An aspartate on a helix of PBS lyase, the target here, sits beside a leucine and close to both the CDR1 and CDR2 loops of a designed nanobody. The variants below alter that nanobody, and each is compared with the running best from which it is made. All structures and binding effects described here are computed predictions rather than measurements.

Target sequence: MGSDLRRAAVAALGELGRSDDWRDRADAGHGLAAFAEMPEAVGPLLELVLGPGDTFVTRRTAESLLRRVDRSGLSIVASAMAVADANCSDWIHTAVLDVFGIFATDLDEALRLCEELAQDGDDRIARGARELYEDLTAIDPVLRPVQPDRAVSS

Starting nanobody: QVQLVETGGGLVQAGGSLRLSCAASGNISNILTMGWFRQAPGKQRELVAAISDTGFPNYADSVKGRFTISRDNTKGSVYLQMNSLKPEDTAVYYCAAFKRVGRGGSTTYWGRGTQVTVSS

Here is the predicted structure of the unmutated complex.
Amino acid sequence: MGSDLRRAAVAALGELGRSDDWRDRADAGHGLAAFAEMPEAVGPLLELVLGPGDTFVTRRTAESLLRRVDRSGLSIVASAMAVADANCSDWIHTAVLDVFGIFATDLDEALRLCEELAQDGDDRIARGARELYEDLTAIDPVLRPVQPDRAVSS
Amino acid sequence: QVQLVETGGGLVQAGGSLRLSCAASGNISNILTMGWFRQAPGKQRELVAAISDTGFPNYADSVKGRFTISRDNTKGSVYLQMNSLKPEDTAVYYCAAFKRVGRGGSTTYWGRGTQVTVSS
């Protein structure tokens, strides 16, 4: 997809994210998260994560960003956490548990990335990443990698 | 307290299909991801498929393209459509629900399991 087409897609999804319909806003959050590496997507994504009055839009957008398991998605969530009120922070934390609660491998990668982001020059990202790191360390994932040198006994 | 009840298991020929259902009851507020795990005799329990409360599915590689997970949040139900079944899919299938407990953690609830047997 060419850069003009990607910018047009982000602009269209940004417009969808301003809809009065929560379903449209949730769809916009999901779609925009695929473009989280693009500077044009950051503002619209932050507005959707931090938007008052609709926990589903916040959770869907945050979940979509977190499921990237990369620096771009985590930096946006961290930036949001640094400024979120208690209710919004709680909804973001719900998404964190939902994304990272099953597989230890995804959790370990997210922890590593948050350690890097805690050193970010942007104070909001750095502070949010430290908070996110604390949240991630509290998770005990259901599945851990199988240990091939371990004897099976029952 | 959350109670999970699986239905839909049984005996099926290889190449066949089954649909598993799981209903959650009790205090179902703050249930996050729901999913299906399986355990064959002499093996460890493994993930089959999971789906988040906003609808994002994840599948084990061994079932991708053959199994489909879906969810009805209003009923607290999760479903597993299993197509193109193979003898190696034979296992007890367990429903699981991850429930948020405060800000810092979660608790996993398990169903009693339902037997799926795929004959060659």

Numbering is sequential along each chain, with no antibody scheme, making that target aspartate Asp98.

The first variant, T33V with D53N, weakens predicted affinity. In the starting design, binder Thr33 hydrogen bonds to target Asp98, while binder Asp53 forms a salt bridge with target Arg59. Valine lacks the hydroxyl and asparagine the charge, which may cost more than is gained by easing repulsion between Asp53 and Asp98. The variant has no reliable pose and is dropped.

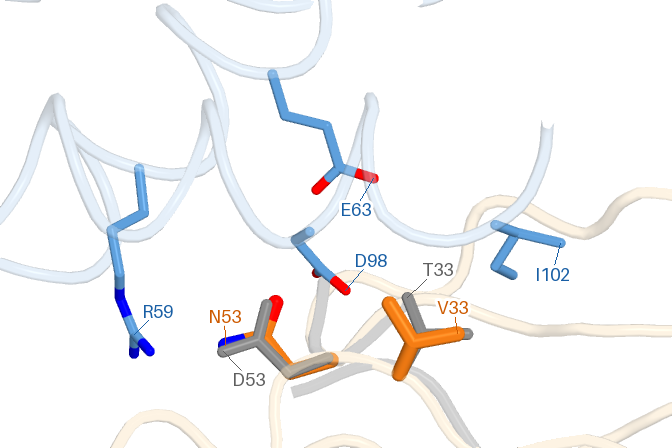
T33V and D53N overlaid on the earlier pose near target Arg59 and Asp98, with old side chains gray, new ones orange and target residues blue. The close-ups each come from a single predicted structure, whose polar contacts are dashed; only those that persist from model to model count as bonds in the text.

With L32P and D53P, predicted affinity is greatly diminished. Binder Leu32 normally rests against target Thr94, Leu97 and Asp98. Prolines restrict the backbone and could distort both loops, besides removing the Asp53 salt bridge, though no dependable structure confirms this.

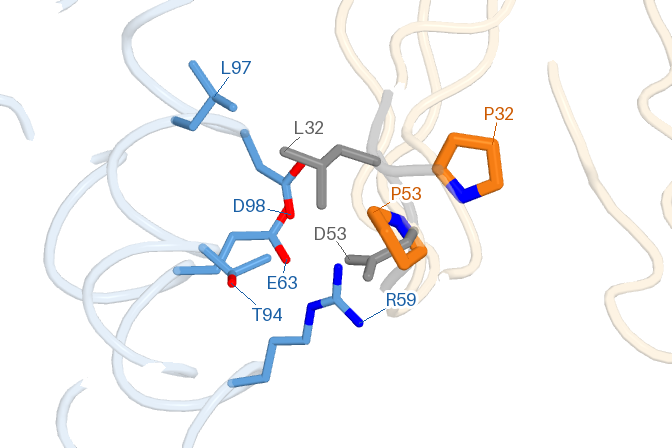
L32P and D53P near target Arg59, Thr94, Leu97 and Asp98.

Pairing S52G with F56Y brings a steep decline in computed affinity. Binder Ser52 hydrogen bonds to target Glu63, and binder Phe56 lies against target His30, Glu63, Ser64 and Arg67. Glycine may loosen CDR2, or tyrosine's hydroxyl may fit poorly, but the new contacts are uncertain.

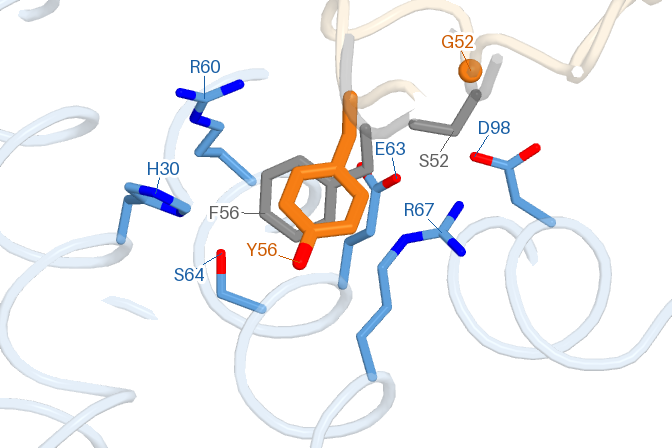
S52G and F56Y near target His30, Glu63, Ser64 and Arg67.

After T33Q and F56I, modelled target engagement is comparable to the running best. Binder Gln33 trades the hydrogen bonds to target Asp98 for contact with Ile102, and binder Ile56 finds no steady partner. Binder Ser52 and Thr54 lose their hydrogen bonds to target Glu63, while binder Phe98 gains contact with target Leu97. New packing may offset these losses, but the starting design stays.

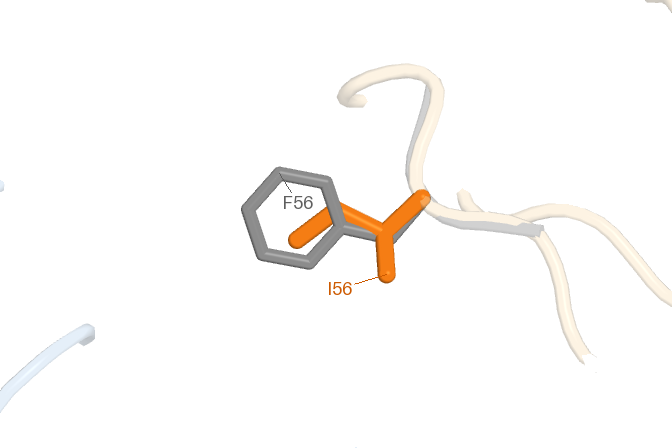
F56I with the old binder overlaid on the new pose and no target residue close enough to draw.

Carrying R103E, the modelled complex appears less stable. Binder Arg103, in CDR3, forms salt bridges with target Glu131 and Asp135 and hydrogen bonds to Ser89 and His93. The variant cannot be placed with confidence, but glutamate would probably be repelled by that acidic pair.

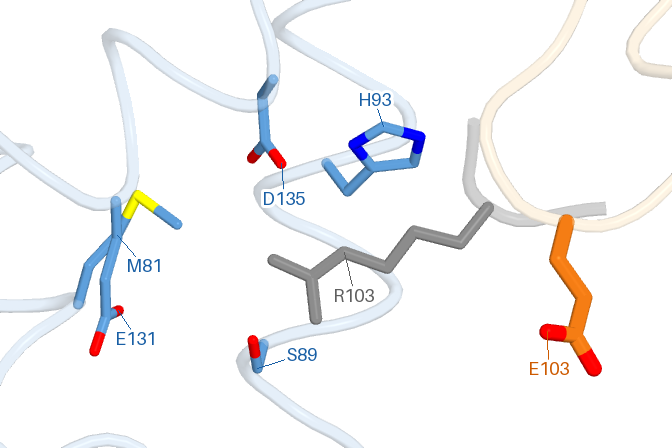
R103E near target Ser89, His93, Glu131 and Asp135.

The variant with F56R and R103T is predicted to bind far more weakly. Threonine is short and uncharged, so it cannot replace the salt bridges of binder Arg103, and arginine at binder position 56 could repel target Arg67. Either swap might be responsible, and the pose is unresolved.

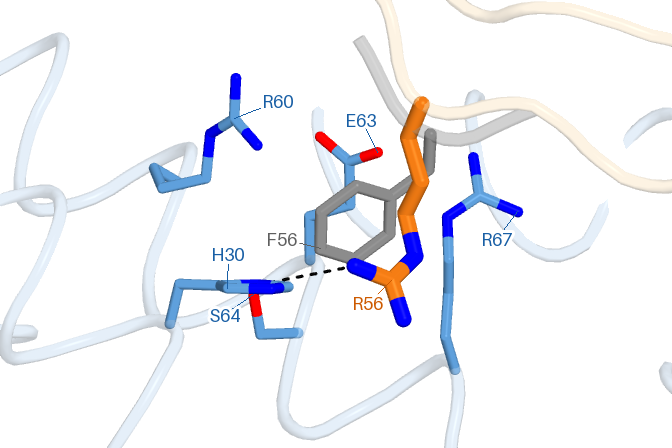
F56R near target His30, Arg60, Glu63 and Arg67.

On its own, R103Y sharply weakens predicted affinity. Tyrosine could in principle stack on target His93, yet no convincing complex emerges. Together with the glutamate and threonine variants, this suggests that target Glu131 and Asp135 favor a long, positively charged partner.

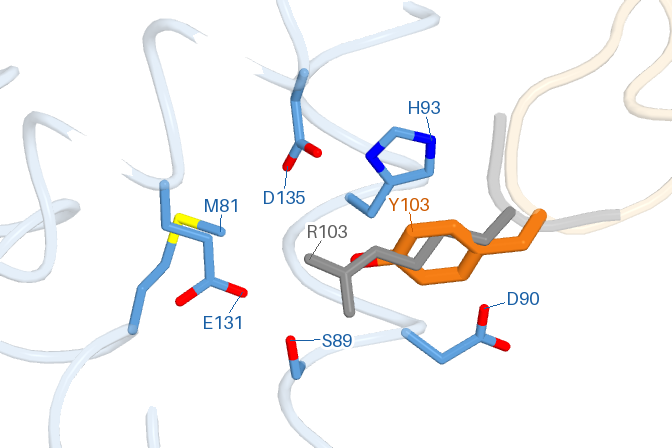
R103Y near target Asp90, His93, Glu131 and Asp135.

With S52Y and N58K, expected affinity falls far below the running best. Tyrosine may crowd the space that binder Ser52 occupies beside target Glu63. Binder Asn58 only grazes target Arg67, and lysine there could bring like charges together. Without a trustworthy pose, both explanations are tentative.

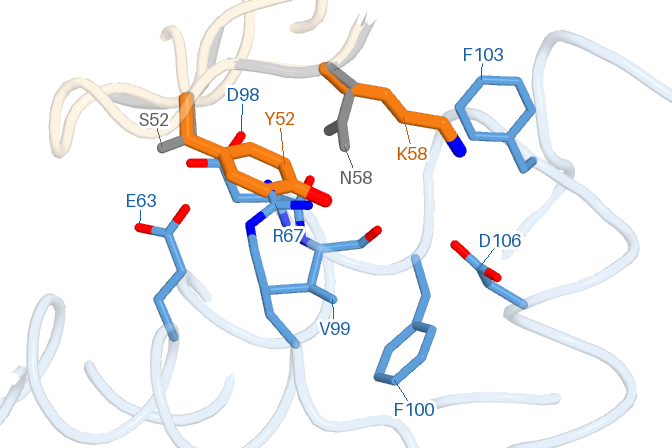
S52Y and N58K overlaid on the earlier pose near target Glu63, Arg67 and Phe103.

The swap S106I brings an improvement in predicted affinity. Binder Ser106 has no lasting contact, whereas isoleucine settles against target Gly101 and Val142. Covering this nonpolar patch probably outweighs the packing lost elsewhere, by binder Phe37 against target Val142 and binder Phe56 against target His30 and Glu63. S106I is carried forward in the new running best.

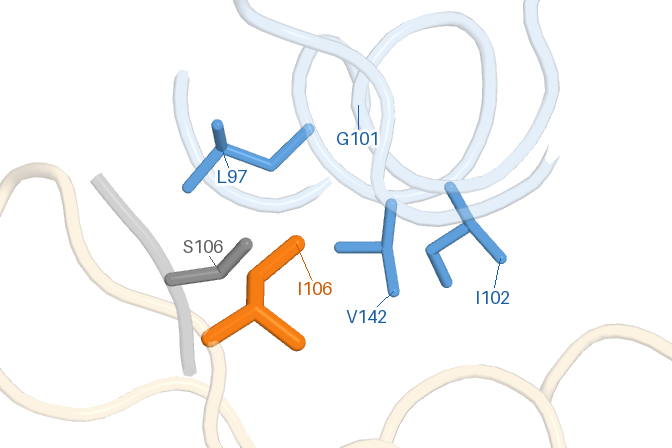
S106I near target Leu97, Gly101, Ile102 and Val142.

After L32I and S52Y, modelled engagement is greatly reduced and the pose becomes uncertain. Isoleucine branches nearer the backbone than binder Leu32 and may fit less well against target Leu97 and Asp98. Tyrosine again replaces the small serine facing target Glu63, so crowding is plausible, although this swap is not tested alone.

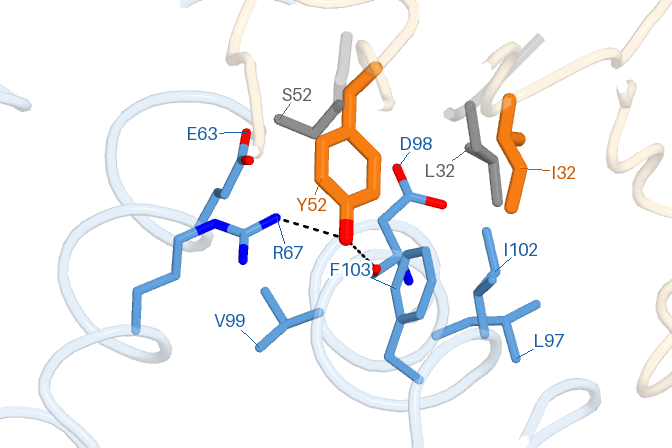
L32I and S52Y near target Glu63, Leu97 and Asp98.

Carrying L32D and S52G, the computed complex appears much less stable, with no settled arrangement. Aspartate would replace nonpolar packing on target Leu97 with a negative charge near Asp98. Glycine removes the hydroxyl that bonds to target Glu63 and may make CDR2 too flexible.

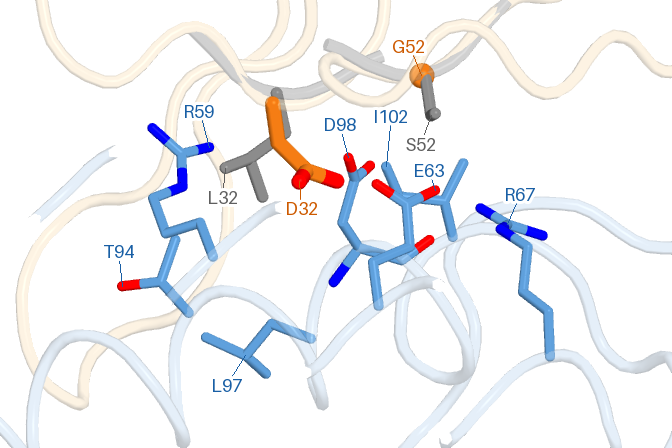
L32D and S52G overlaid on the earlier pose near target Glu63, Leu97 and Asp98.

The I28L variant is predicted to bind about as well as the running best. Neither side chain at this CDR1 position touches the target consistently, which probably explains why it matters so little. The swap is not kept.

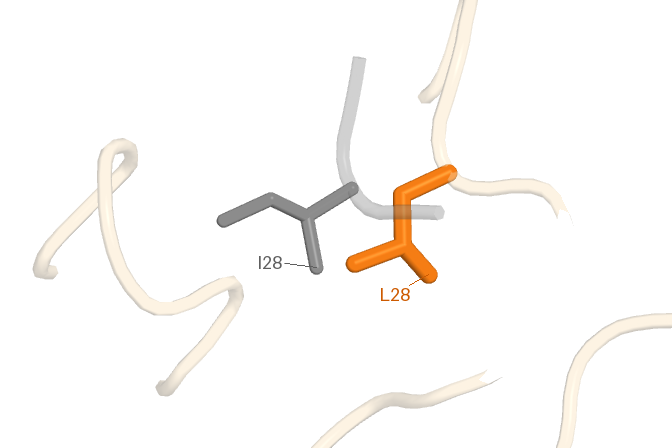
I28L, with no target residue near enough to be shown.

Combining T54R and R100K severely weakens predicted affinity. Binder Thr54 nestles against target Phe56, Arg59 and Arg60, where a bulky positive side chain seems ill suited. Binder Arg100 forms a salt bridge with target Asp90 and hydrogen bonds to its backbone and to Thr94. Lysine keeps the charge but may not sustain that network. No reliable pose separates these possibilities.

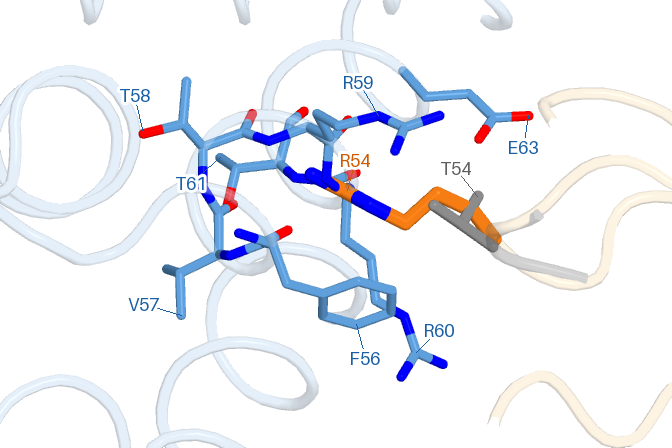
T54R overlaid on the earlier pose near target Phe56, Arg59, Arg60 and Glu63.

With R100W and I106V, computed affinity is diminished. Binder Trp100 leans on target Thr94 but loses arginine's polar bonds, while binder Val106 touches target Leu97 instead of Gly101 and Val142. Binder Arg103 picks up a salt bridge to target Asp90 and binder Trp110 reaches target Val142, apparently without making up the difference.

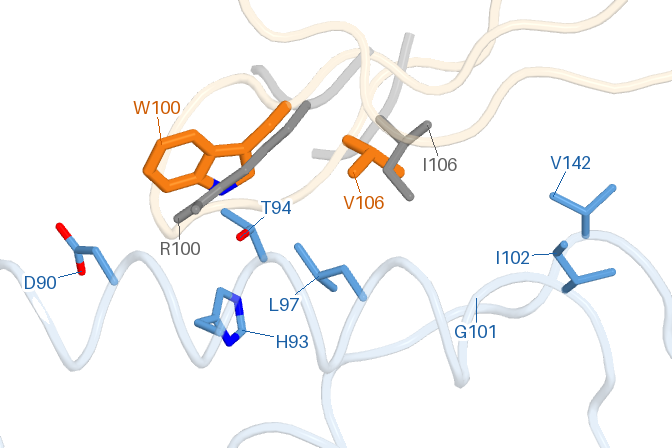
R100W and I106V near target Asp90, Thr94, Leu97 and Val142.

The swap F56E brings a decline in predicted affinity. Binder Glu56 still lies against target Arg67 and adds a salt bridge with Arg60, so the contacts alone do not explain the result. Stripping water from the carboxylate may cost more than the new pairing returns.

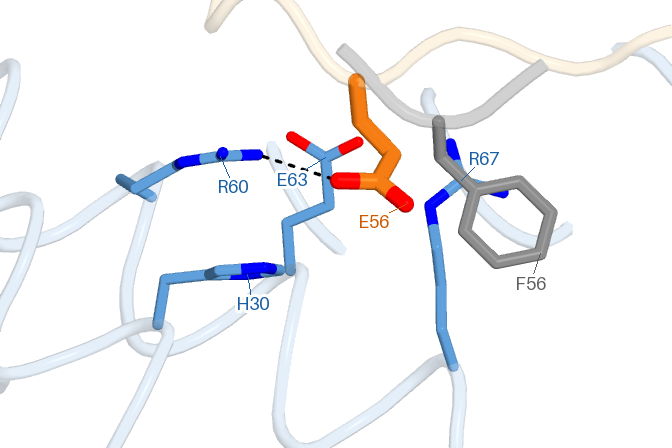
F56E near target His30, Arg60, Glu63 and Arg67.

After N58E and G104M, modelled engagement is greatly improved. Binder Gly104 only brushes target His93, whereas methionine reaches target Leu97, Asp135, Ala138 and Ile139, a largely nonpolar patch suited to its flexible side chain. Binder Glu58 rests against target Phe103, which asparagine scarcely reaches. Binder Arg103 shifts its hold on target His93 but keeps its salt bridges. Added packing probably explains the gain, though neither swap can be credited alone. Both are kept.

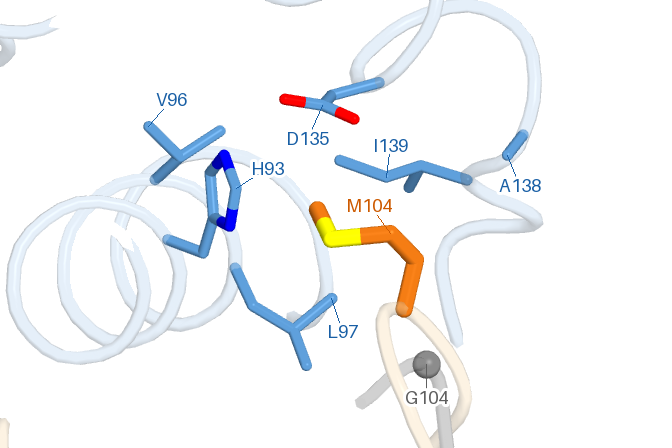
G104M near target Leu97, Asp135, Ala138 and Ile139.

The best design overall carries N58E, G104M and S106I. It has a confidently modelled interface and is predicted to bind far better than the start.

Final nanobody: QVQLVETGGGLVQAGGSLRLSCAASGNISNILTMGWFRQAPGKQRELVAAISDTGFPEYADSVKGRFTISRDNTKGSVYLQMNSLKPEDTAVYYCAAFKRVGRMGITTYWGRGTQVTVSS

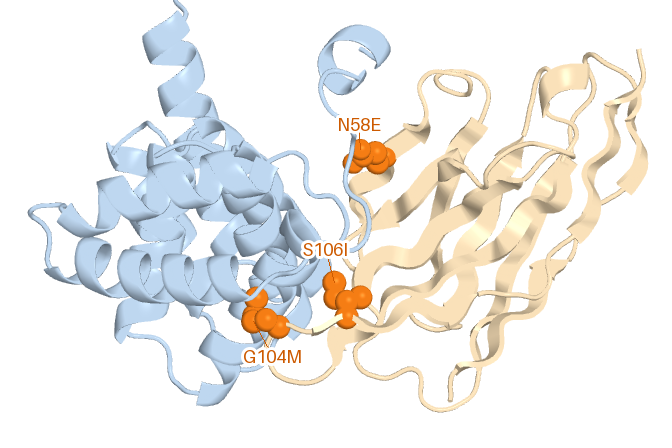
The whole final complex, with the target pale blue, the binder pale orange and the N58E, G104M and S106I side chains as orange spheres.

For this target, the predictions favor a CDR3 that combines positive charge with nonpolar bulk. Binder Arg103 pairs with target Glu131 and Asp135, and binder Arg100 with target Asp90, although only Arg103 is tested alone. Isoleucine at binder position 106 covers target Gly101 and Val142. Methionine at 104 and glutamate at 58, favored as a pair, extend the packing toward target Ile139 and Phe103.

In the other binder loops, the predictions favor keeping nonpolar Leu32, small polar Ser52 and Thr54, and acidic Asp53, though this evidence comes from paired swaps. Binder Thr33 and Phe56 appear less strictly required, since glutamine and isoleucine together are tolerated. The predictions argue against losing the positive charge at 103 or placing glutamate at 56 and, less directly, against prolines at 32 and 53, glycine or tyrosine at 52, and positive side chains facing the target's arginines.